Mutational analysis of a minibinder against a CooT family nickel-binding protein

The target is a CooT family nickel-binding protein from the Asgard group, possibly a single domain of it.

Target sequence: MCEFKIVVNEPGKEEVLVTEEISYLKMQLEKGSVLLKGFGVQETVESAIIKEVNVYGEQGAVAKLFKAQIIGNIMNFLNQLESGEYSSDLESTWKALIANGDKLIEELKKNES

Starting binder sequence: HRRRARFRATYRILGRTVTVVLDDARDFNRRLTRAIYRLAGLPEPEDYGTIRNLDGELEIEAD

Predicted structure:
């Protein structure tokens, strides 16, 4: 098996097969994204990480991604910290991260019952 | 005749790098898992069926 199926999971949702026939995948940790290449196609899954890879299974090679906006928010904040310089963007990025985290938690509480 | 699968995987974390090149998909999971566990200083798992909880940079190319 030399091609990957790509499955994406989002918080509180079922896994979804989003694309197939991928022959190259890369975790771009600094960007908080996953780069995918296939036959004649290049795509990026934003705000995602590679959670699981299986090249052995009966369904062929499968890569499972976890996608959540908060991943992108975290990486954006960390990248601004790494620059070592204060900017007003640092504070607003932190506030957006907190707000999005709070919103996510509230949504998950509603889905439990 | 089935096409021979080849995989090249590079795993990077905290300044350490593991690279594995394989002609067999079953060996891919096993060899990469073993290398990651050795990098972390952990005992090898008994089952290499699926590579999980990758918290570093992973790049995989299939031929």
């Amino acid at each position: 098996m030399c091609e990957f199926k790509i499955v994406v999971n989002e918080p509180g949702k079922e896994e979804v097969l989003v694309t197939e026939e991928i022959s190259y995948l890369k975790m771009q940790l600094e960007k908080g994204s996953v780069l995918l290449k296939g036959f004649g196609v290049q795509e990026t899954v934003e705000s995602a990480i590679i959670k699981e890879v299986n090249v052995y299974g009966e369904q062929g090679a499968v890569a499972k991604l976890f996608k959540a906006q908060i991943i992108g928010n975290i990486m954006n904040f960390l990248n601004q910290l790494e620059s070592g310089e204060y900017s007003s963007d640092l504070e607003s990025t932190w506030k957006a991260l907190i707000a999005n985290g709070d919103k996510l938690i509230e949504e998950l509480k509603k889905n439990e019952s | 005749h089935r096409r021979r699968a080849r995989f090249r995987a590079t795993y990077r974390i905290l300044g350490r790098t593991v690279t594995v090149v394989l002609d067999d998909a079953r060996d891919f999971n096993r060899r990469l898992t073993r290398a990651i566990y050795r990098l972390a200083g952990l005992p090898e798992p008994e089952d290499y069926g699926t590579i999980r909880n990758l918290d570093g940079e992973l790049e995989i190319e299939a031929d």

All structures and outcomes described here are computed predictions, and none has been confirmed by experiment.

1. The first design mutates the starting binder, the initial baseline, from Asn53 to Ile and Glu59 to Met. Asn53, in a loop, shares a backbone hydrogen bond with target Lys51. Glu59, in the third strand, hydrogen-bonds to target Tyr24 and lies against target Lys26. Predicted affinity falls, and the binder cannot be placed reliably. Methionine cannot reproduce the carboxylate's hydrogen bond, a plausible cause, although either mutation could be responsible.

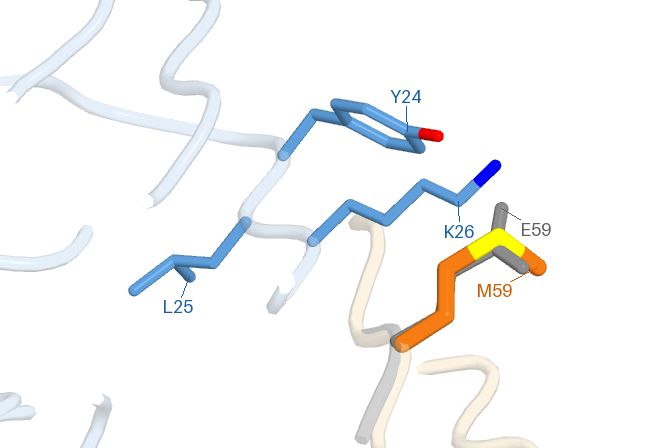
Glu59 to Met beside target Tyr24, Leu25 and Lys26, with the old side chain gray, the new one orange and target residues blue. Each close-up shows one of several predicted models, with close polar atoms joined by dashes; the description keeps to bonds found in a majority of the models.

2. Arg26 to Glu is paired with Glu61 to Arg. Arg26, in the first helix, rests on target Tyr56, and Glu61, in the third strand, on target Tyr24. The predicted strength of binding grows. Each new side chain meets the same tyrosine as before, while binder Phe7 loses target Phe4. The contacts do not explain the gain, though the redistribution of charge may contribute. Both mutations enter the baseline.

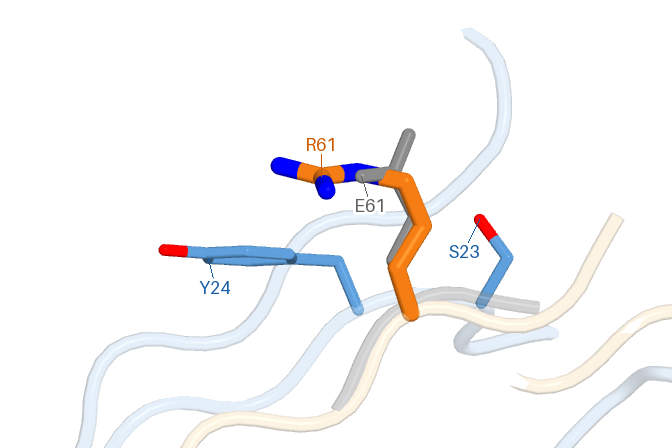
Glu61 to Arg, with target Ser23 and Tyr24.

3. This design combines Ala5 to Ser with Asn29 to Ser. Ala5, in a loop, only grazes target Cys2, whereas Asn29, in the first helix, hydrogen-bonds to target Asn54 and the backbone of target Val55. The pair is predicted to hinder binding severely, and no dependable arrangement of the complex emerges. Serine may be too short to keep the asparagine's bonds, but its effect cannot be separated from that at position 5.

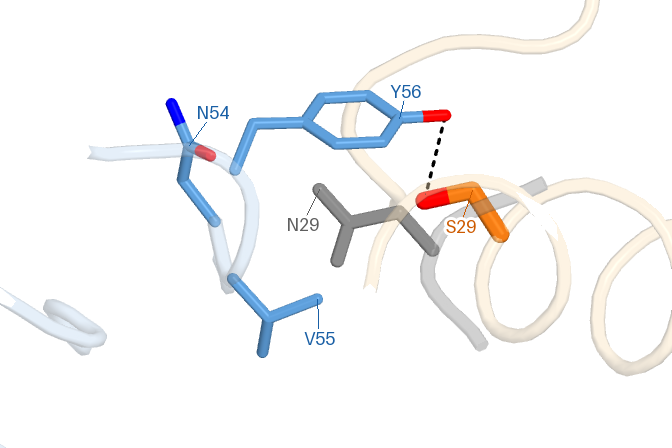
Asn29 to Ser, with target Asn54, Val55 and Tyr56.

4. Phe7 to Leu is tested alone. This first-strand residue sets its ring against target Val55. Introduced into the baseline, the mutation produces a large loss in predicted binding and leaves the binder's position uncertain. Leucine is also hydrophobic, so the size or flat shape of the ring probably matters, whether for meeting the target or for supporting the binder's fold.

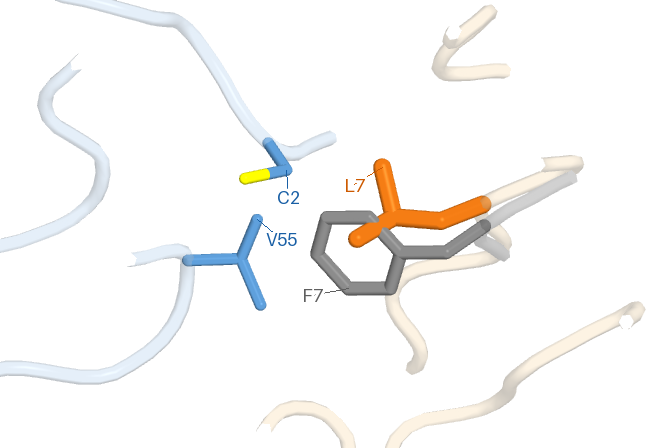
Phe7 to Leu, with target Cys2 and Val55.

5. Phe7 to Leu is now combined with Asn29 to Ser, altering both the ring that meets target Val55 and the amide that bonds to target Asn54 and Val55. The modelled complex weakens greatly, again without a reliable placement. Since Leu7 alone does the same, this design says little about Ser29 except that it provides no rescue.

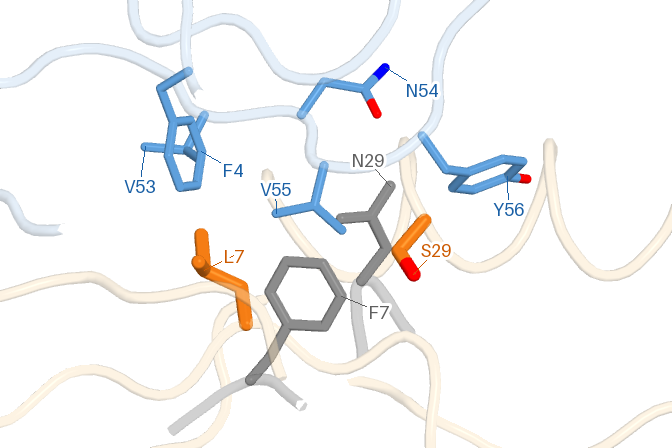
Asn29 to Ser and Phe7 to Leu, overlaid on the earlier design's pose, with target Phe4, Val53, Asn54, Val55 and Tyr56.

6. Asp55 to Tyr changes a loop residue that merely brushes target Leu29. Next to the baseline, the variant is predicted to bind worse. The tyrosine likewise makes only marginal contact with that leucine. Binder Phe7 regains target Phe4, but binder Ala25 and Ala62 lose target Tyr56 and Cys2, respectively. In this setting the ring seems to disturb the fit without finding a partner.

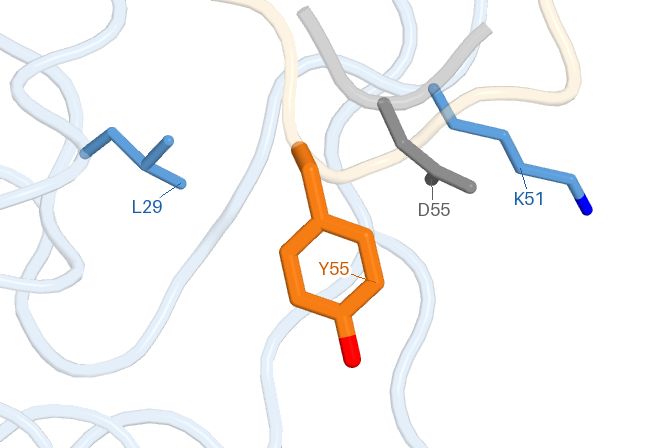
Asp55 to Tyr, with target Leu29 and Lys51.

7. Ile60 to Met is paired with Asp63 to Lys, both in the third strand. Ile60 nestles among target Phe4, Leu25 and Val53 and shares a backbone hydrogen bond with that leucine; Asp63 has no persistent target contact. Predicted affinity drops sharply, and the complex has no well-defined geometry. Position 60 is the likelier cause, since branched isoleucine favors a strand and may fill this hydrophobic patch better than flexible methionine, but it is not tested alone.

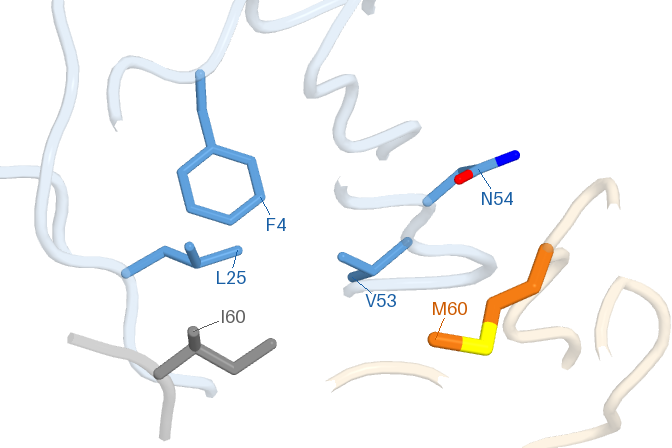
Ile60 to Met, overlaid on the earlier design's pose, with target Phe4, Leu25, Val53 and Asn54.

8. Leu22 to Ser accompanies Asn29 to Ser. Leu22, in the second strand, makes no sustained contact with the target, while Asn29 bonds to target Asn54 and Val55. The computed strength of binding grows. Ser22 stays off the interface, and Ser29 only skims target Val55 and Tyr56. Binder Thr50 now hydrogen-bonds to target Asn54 and binder Leu54 meets target Val53, although binder Phe7 and Ala25 lose target Val55 and Tyr56, respectively. The loop may compensate for the helix's lost bonds. Neither mutation can be credited alone, but Asn29 is evidently replaceable here. Both enter the baseline.

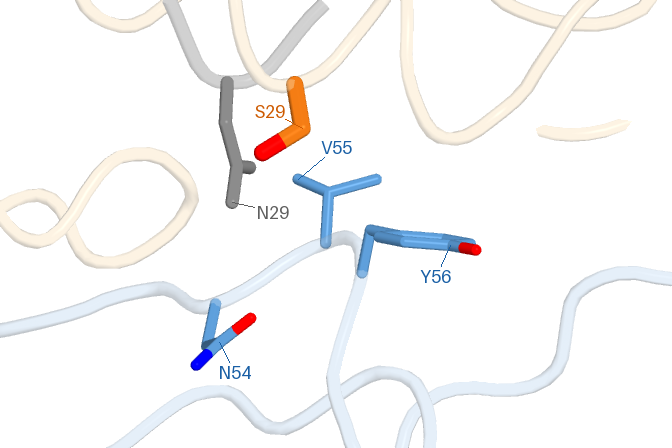
Asn29 to Ser, with target Asn54, Val55 and Tyr56.

9. Asp55 to Tyr is tried on the new baseline, where the aspartate still only grazes target Leu29. For this binder, the mutation is predicted to help binding. Tyr55 lies against target Ile49 and hydrogen-bonds to target Lys51, a combination suited to a ring bearing a hydroxyl. Binder Phe7 recovers target Val55, and binder Ala25 and Ser29 engage target Tyr56, while binder Leu54 and Leu58 give up some packing. The contrast with design 6 suggests that the mutations at 22 and 29 let the tyrosine find its partners. It joins the baseline.

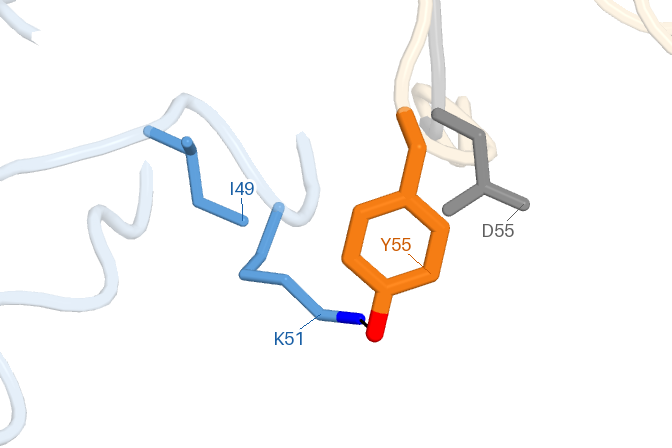
Asp55 to Tyr, with target Ile49 and Lys51.

10. Two loop mutations are combined, Gly49 to Tyr and Arg52 to Asn. The Gly49 backbone hydrogen-bonds to target Asn54, and Arg52 forms a salt bridge with target Glu52. Together they produce little net change in predicted binding. Tyr49 keeps the backbone bond, adds a hydrogen bond to the backbone of target Tyr56, and rests against that residue and target Gly57. Asn52 loses the salt bridge, so gains and losses may cancel. Neither mutation is retained.

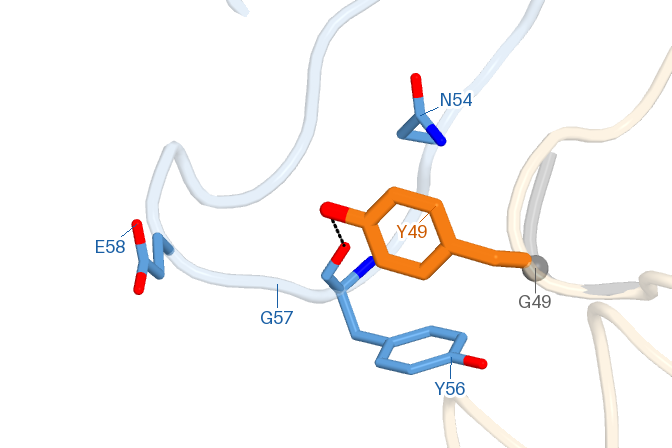
Gly49 to Tyr, with target Asn54, Tyr56, Gly57 and Glu58.

11. Arg61 to Met and Ala62 to Leu alter the end of the third strand. Arg61 lies on target Tyr24; Ala62 touches target Cys2 and pairs its backbone with target Ser23. The modelled complex stays about as strong as before. Met61 still meets the tyrosine, suggesting that a long side chain can serve without a charge. Leu62 keeps the alanine's contacts and reaches target Glu3 and Phe4, to no evident benefit. The baseline stands.

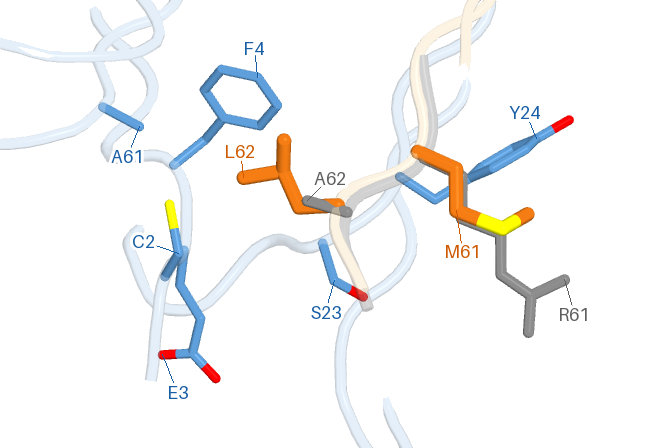
Ala62 to Leu and Arg61 to Met, with target Cys2, Glu3, Phe4, Ser23, Tyr24 and Ala61.

12. In the first helix, Glu26 to Gln is paired with Phe28 to Leu. These residues contact target Tyr56 and Val55, respectively. The variant is predicted to bind about as well as the baseline and is not adopted. Gln26 stays on the tyrosine, which binder Ser29 loses, and Leu28 scarcely reaches the valine. Neither the charge at 26 nor the ring at 28 appears essential.

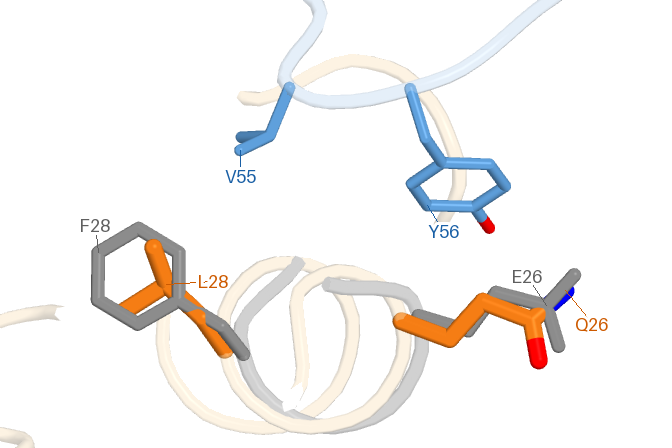
Phe28 to Leu and Glu26 to Gln, with target Val55 and Tyr56.

13. Ser29 to Leu is combined with Glu57 to Leu. Ser29 sits against target Tyr56, and Glu57, in the third strand, against target Leu29. Predicted affinity suffers a large loss. Binder Leu29 meets target Val55 instead, and Leu57 contacts target Met27 and Leu29. However, binder Ala25 loses target Tyr56, and binder Gly49 its bond to target Asn54. A bulky hydrophobe at 29 may displace these neighbors, though position 57 could share responsibility.

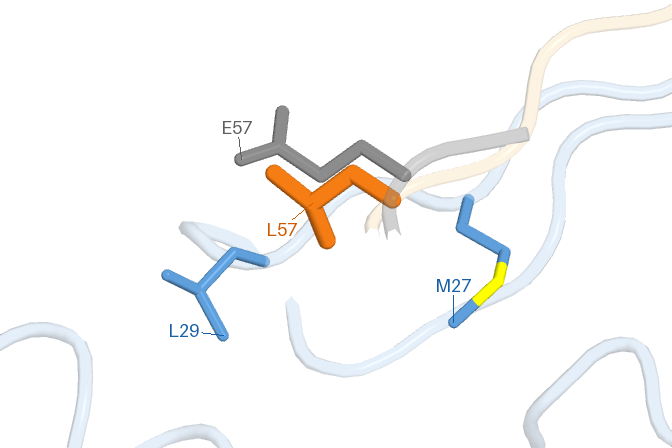
Glu57 to Leu, with target Met27 and Leu29.

14. Phe7 to Asn replaces a ring that now contacts target Cys2 and Val55. The predicted strength of binding shrinks greatly. Asn7 hardly reaches the cysteine, and the binder shifts. Binder Leu32 and Gly49 engage target Val55 and binder Leu54 meets target Ile50, but binder Glu26, Gly49 and Ile51 lose contacts with target Tyr56, Asn54 and Val53, respectively. Together with design 4, this suggests that the aromatic ring helps seat the binder.

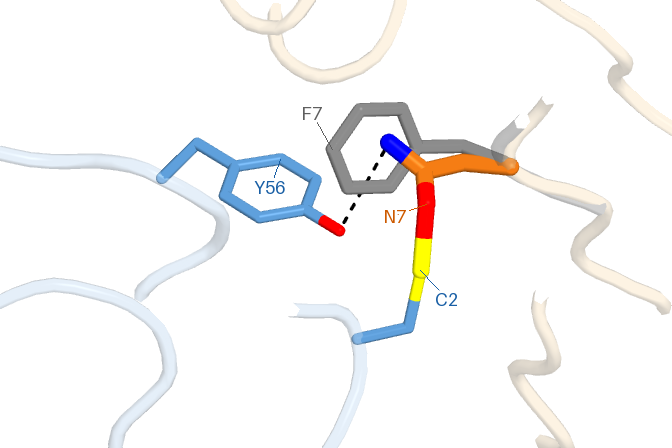
Phe7 to Asn, with the old binder overlaid on the new pose and target Cys2 and Tyr56 drawn.

15. Arg52 to Lys is paired with Leu54 to Gly in the loop. Arg52 is salt-bridged to target Glu52, while Leu54 has no stable target contact. The pair is predicted to hinder binding strongly. Despite its charge, Lys52 only brushes target Lys51 and Glu52; Gly54 remains unengaged, and binder Ile60 regains target Leu25. Because design 10 loses the same bridge without a net penalty, glycine may be loosening the loop, or Tyr49 may have compensated in that earlier design.

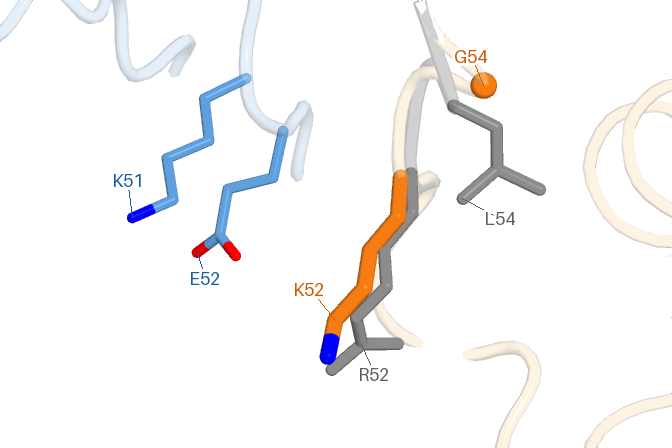
Arg52 to Lys and Leu54 to Gly, with target Lys51 and Glu52.

16. Phe28 to Tyr accompanies Glu59 to Phe. Phe28 touches target Val55, and Glu59 hydrogen-bonds to target Tyr24 alongside target Lys26. The mutations produce a large loss in predicted binding, with no trustworthy placement. As in design 1, a nonpolar residue at 59 cannot keep the hydrogen bond or complement the lysine. The new hydroxyl at 28 may also fit poorly in hydrophobic surroundings.

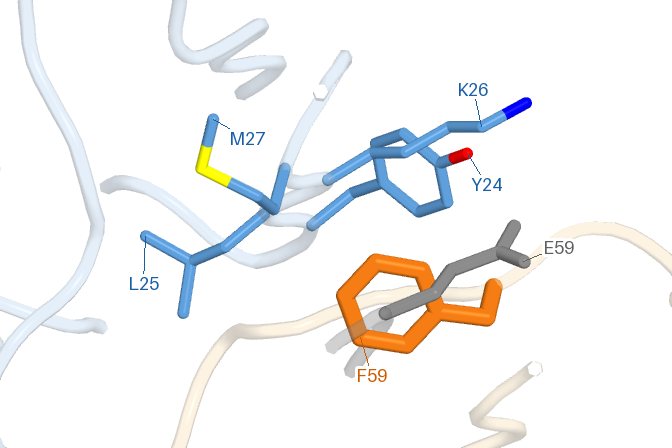
Glu59 to Phe, overlaid on the earlier design's pose, with target Tyr24, Leu25, Lys26 and Met27.

17. Arg2 to Glu is combined with Ala25 to Asn. Arg2, in a loop, has no regular target partner; Ala25, in the first helix, fits against target Val55 and Tyr56. The modelled complex remains about as stable. Glu2 stays unengaged, while Asn25 keeps both contacts and hydrogen-bonds to the valine's backbone. Binder Ile60 regains target Leu25, and binder Asp63 pairs its backbone with target Cys2. The cost of burying a polar group may offset these additions. The baseline is kept.

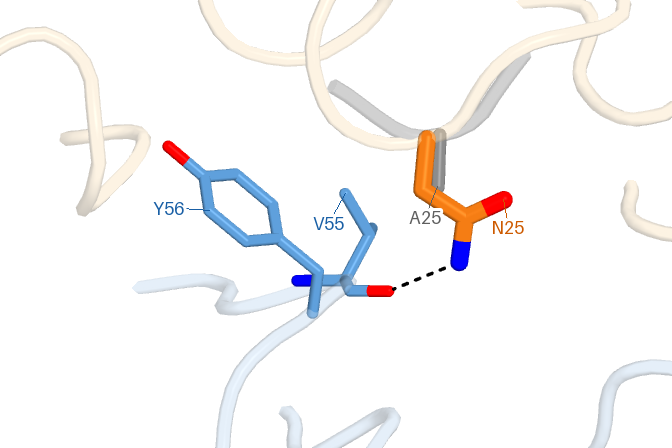
Ala25 to Asn, with target Val55 and Tyr56.

18. Arg3 to Leu changes a loop residue with no lasting target contact. The variant is predicted to bind about as well as the baseline. Leucine also stays clear of the target, which probably explains the indifference, and the mutation is not retained.

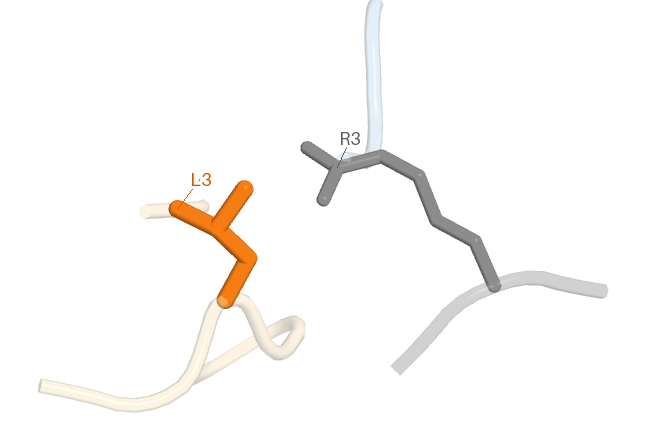
Arg3 to Leu, with the old binder overlaid on the new pose and no target residue near enough to draw.

The best binder is design 9, which carries Leu22 to Ser, Arg26 to Glu, Asn29 to Ser, Asp55 to Tyr and Glu61 to Arg. Its interface is modelled with confidence, and it is predicted to bind far better than the starting design.

Final binder sequence: HRRRARFRATYRILGRTVTVVSDDAEDFSRRLTRAIYRLAGLPEPEDYGTIRNLYGELEIRAD

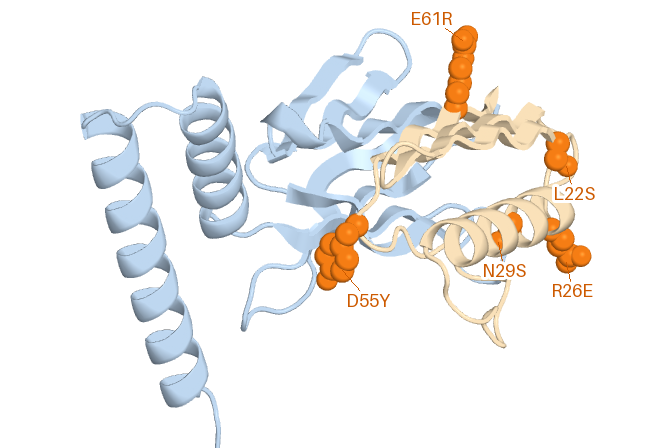
The final complex, with the target pale blue, the binder pale orange and side chains that differ from the start as orange spheres.

The predictions favor a binder that pairs its backbone with two target segments: binder Leu58, Ile60 and Ala62 with target Met27, Leu25 and Ser23, and binder Ile51 and Asn53 with target Val53 and Lys51. Among the side chains, the clearest preference is for phenylalanine at binder position 7, against target Cys2 and Val55. Tyrosine at 55 is favored for target Ile49 and Lys51, but only alongside the serines at 22 and 29. Paired mutations give weaker support for branched, hydrophobic Ile60 against target Phe4 and Val53, acidic Glu59 beside target Tyr24 and Lys26, Arg52 opposite target Glu52, and a small polar residue at 29. Glu26 and Arg61 are favored as a pair, although uncharged side chains of similar length appear tolerated.

The predictions argue against leucine or asparagine at 7 and, less certainly, against nonpolar residues at 59, methionine at 60, glycine at 54, and leucines at 29 and 57 together. Additional contacts at 25, 49 and 62 bring no predicted gain in the combinations tested.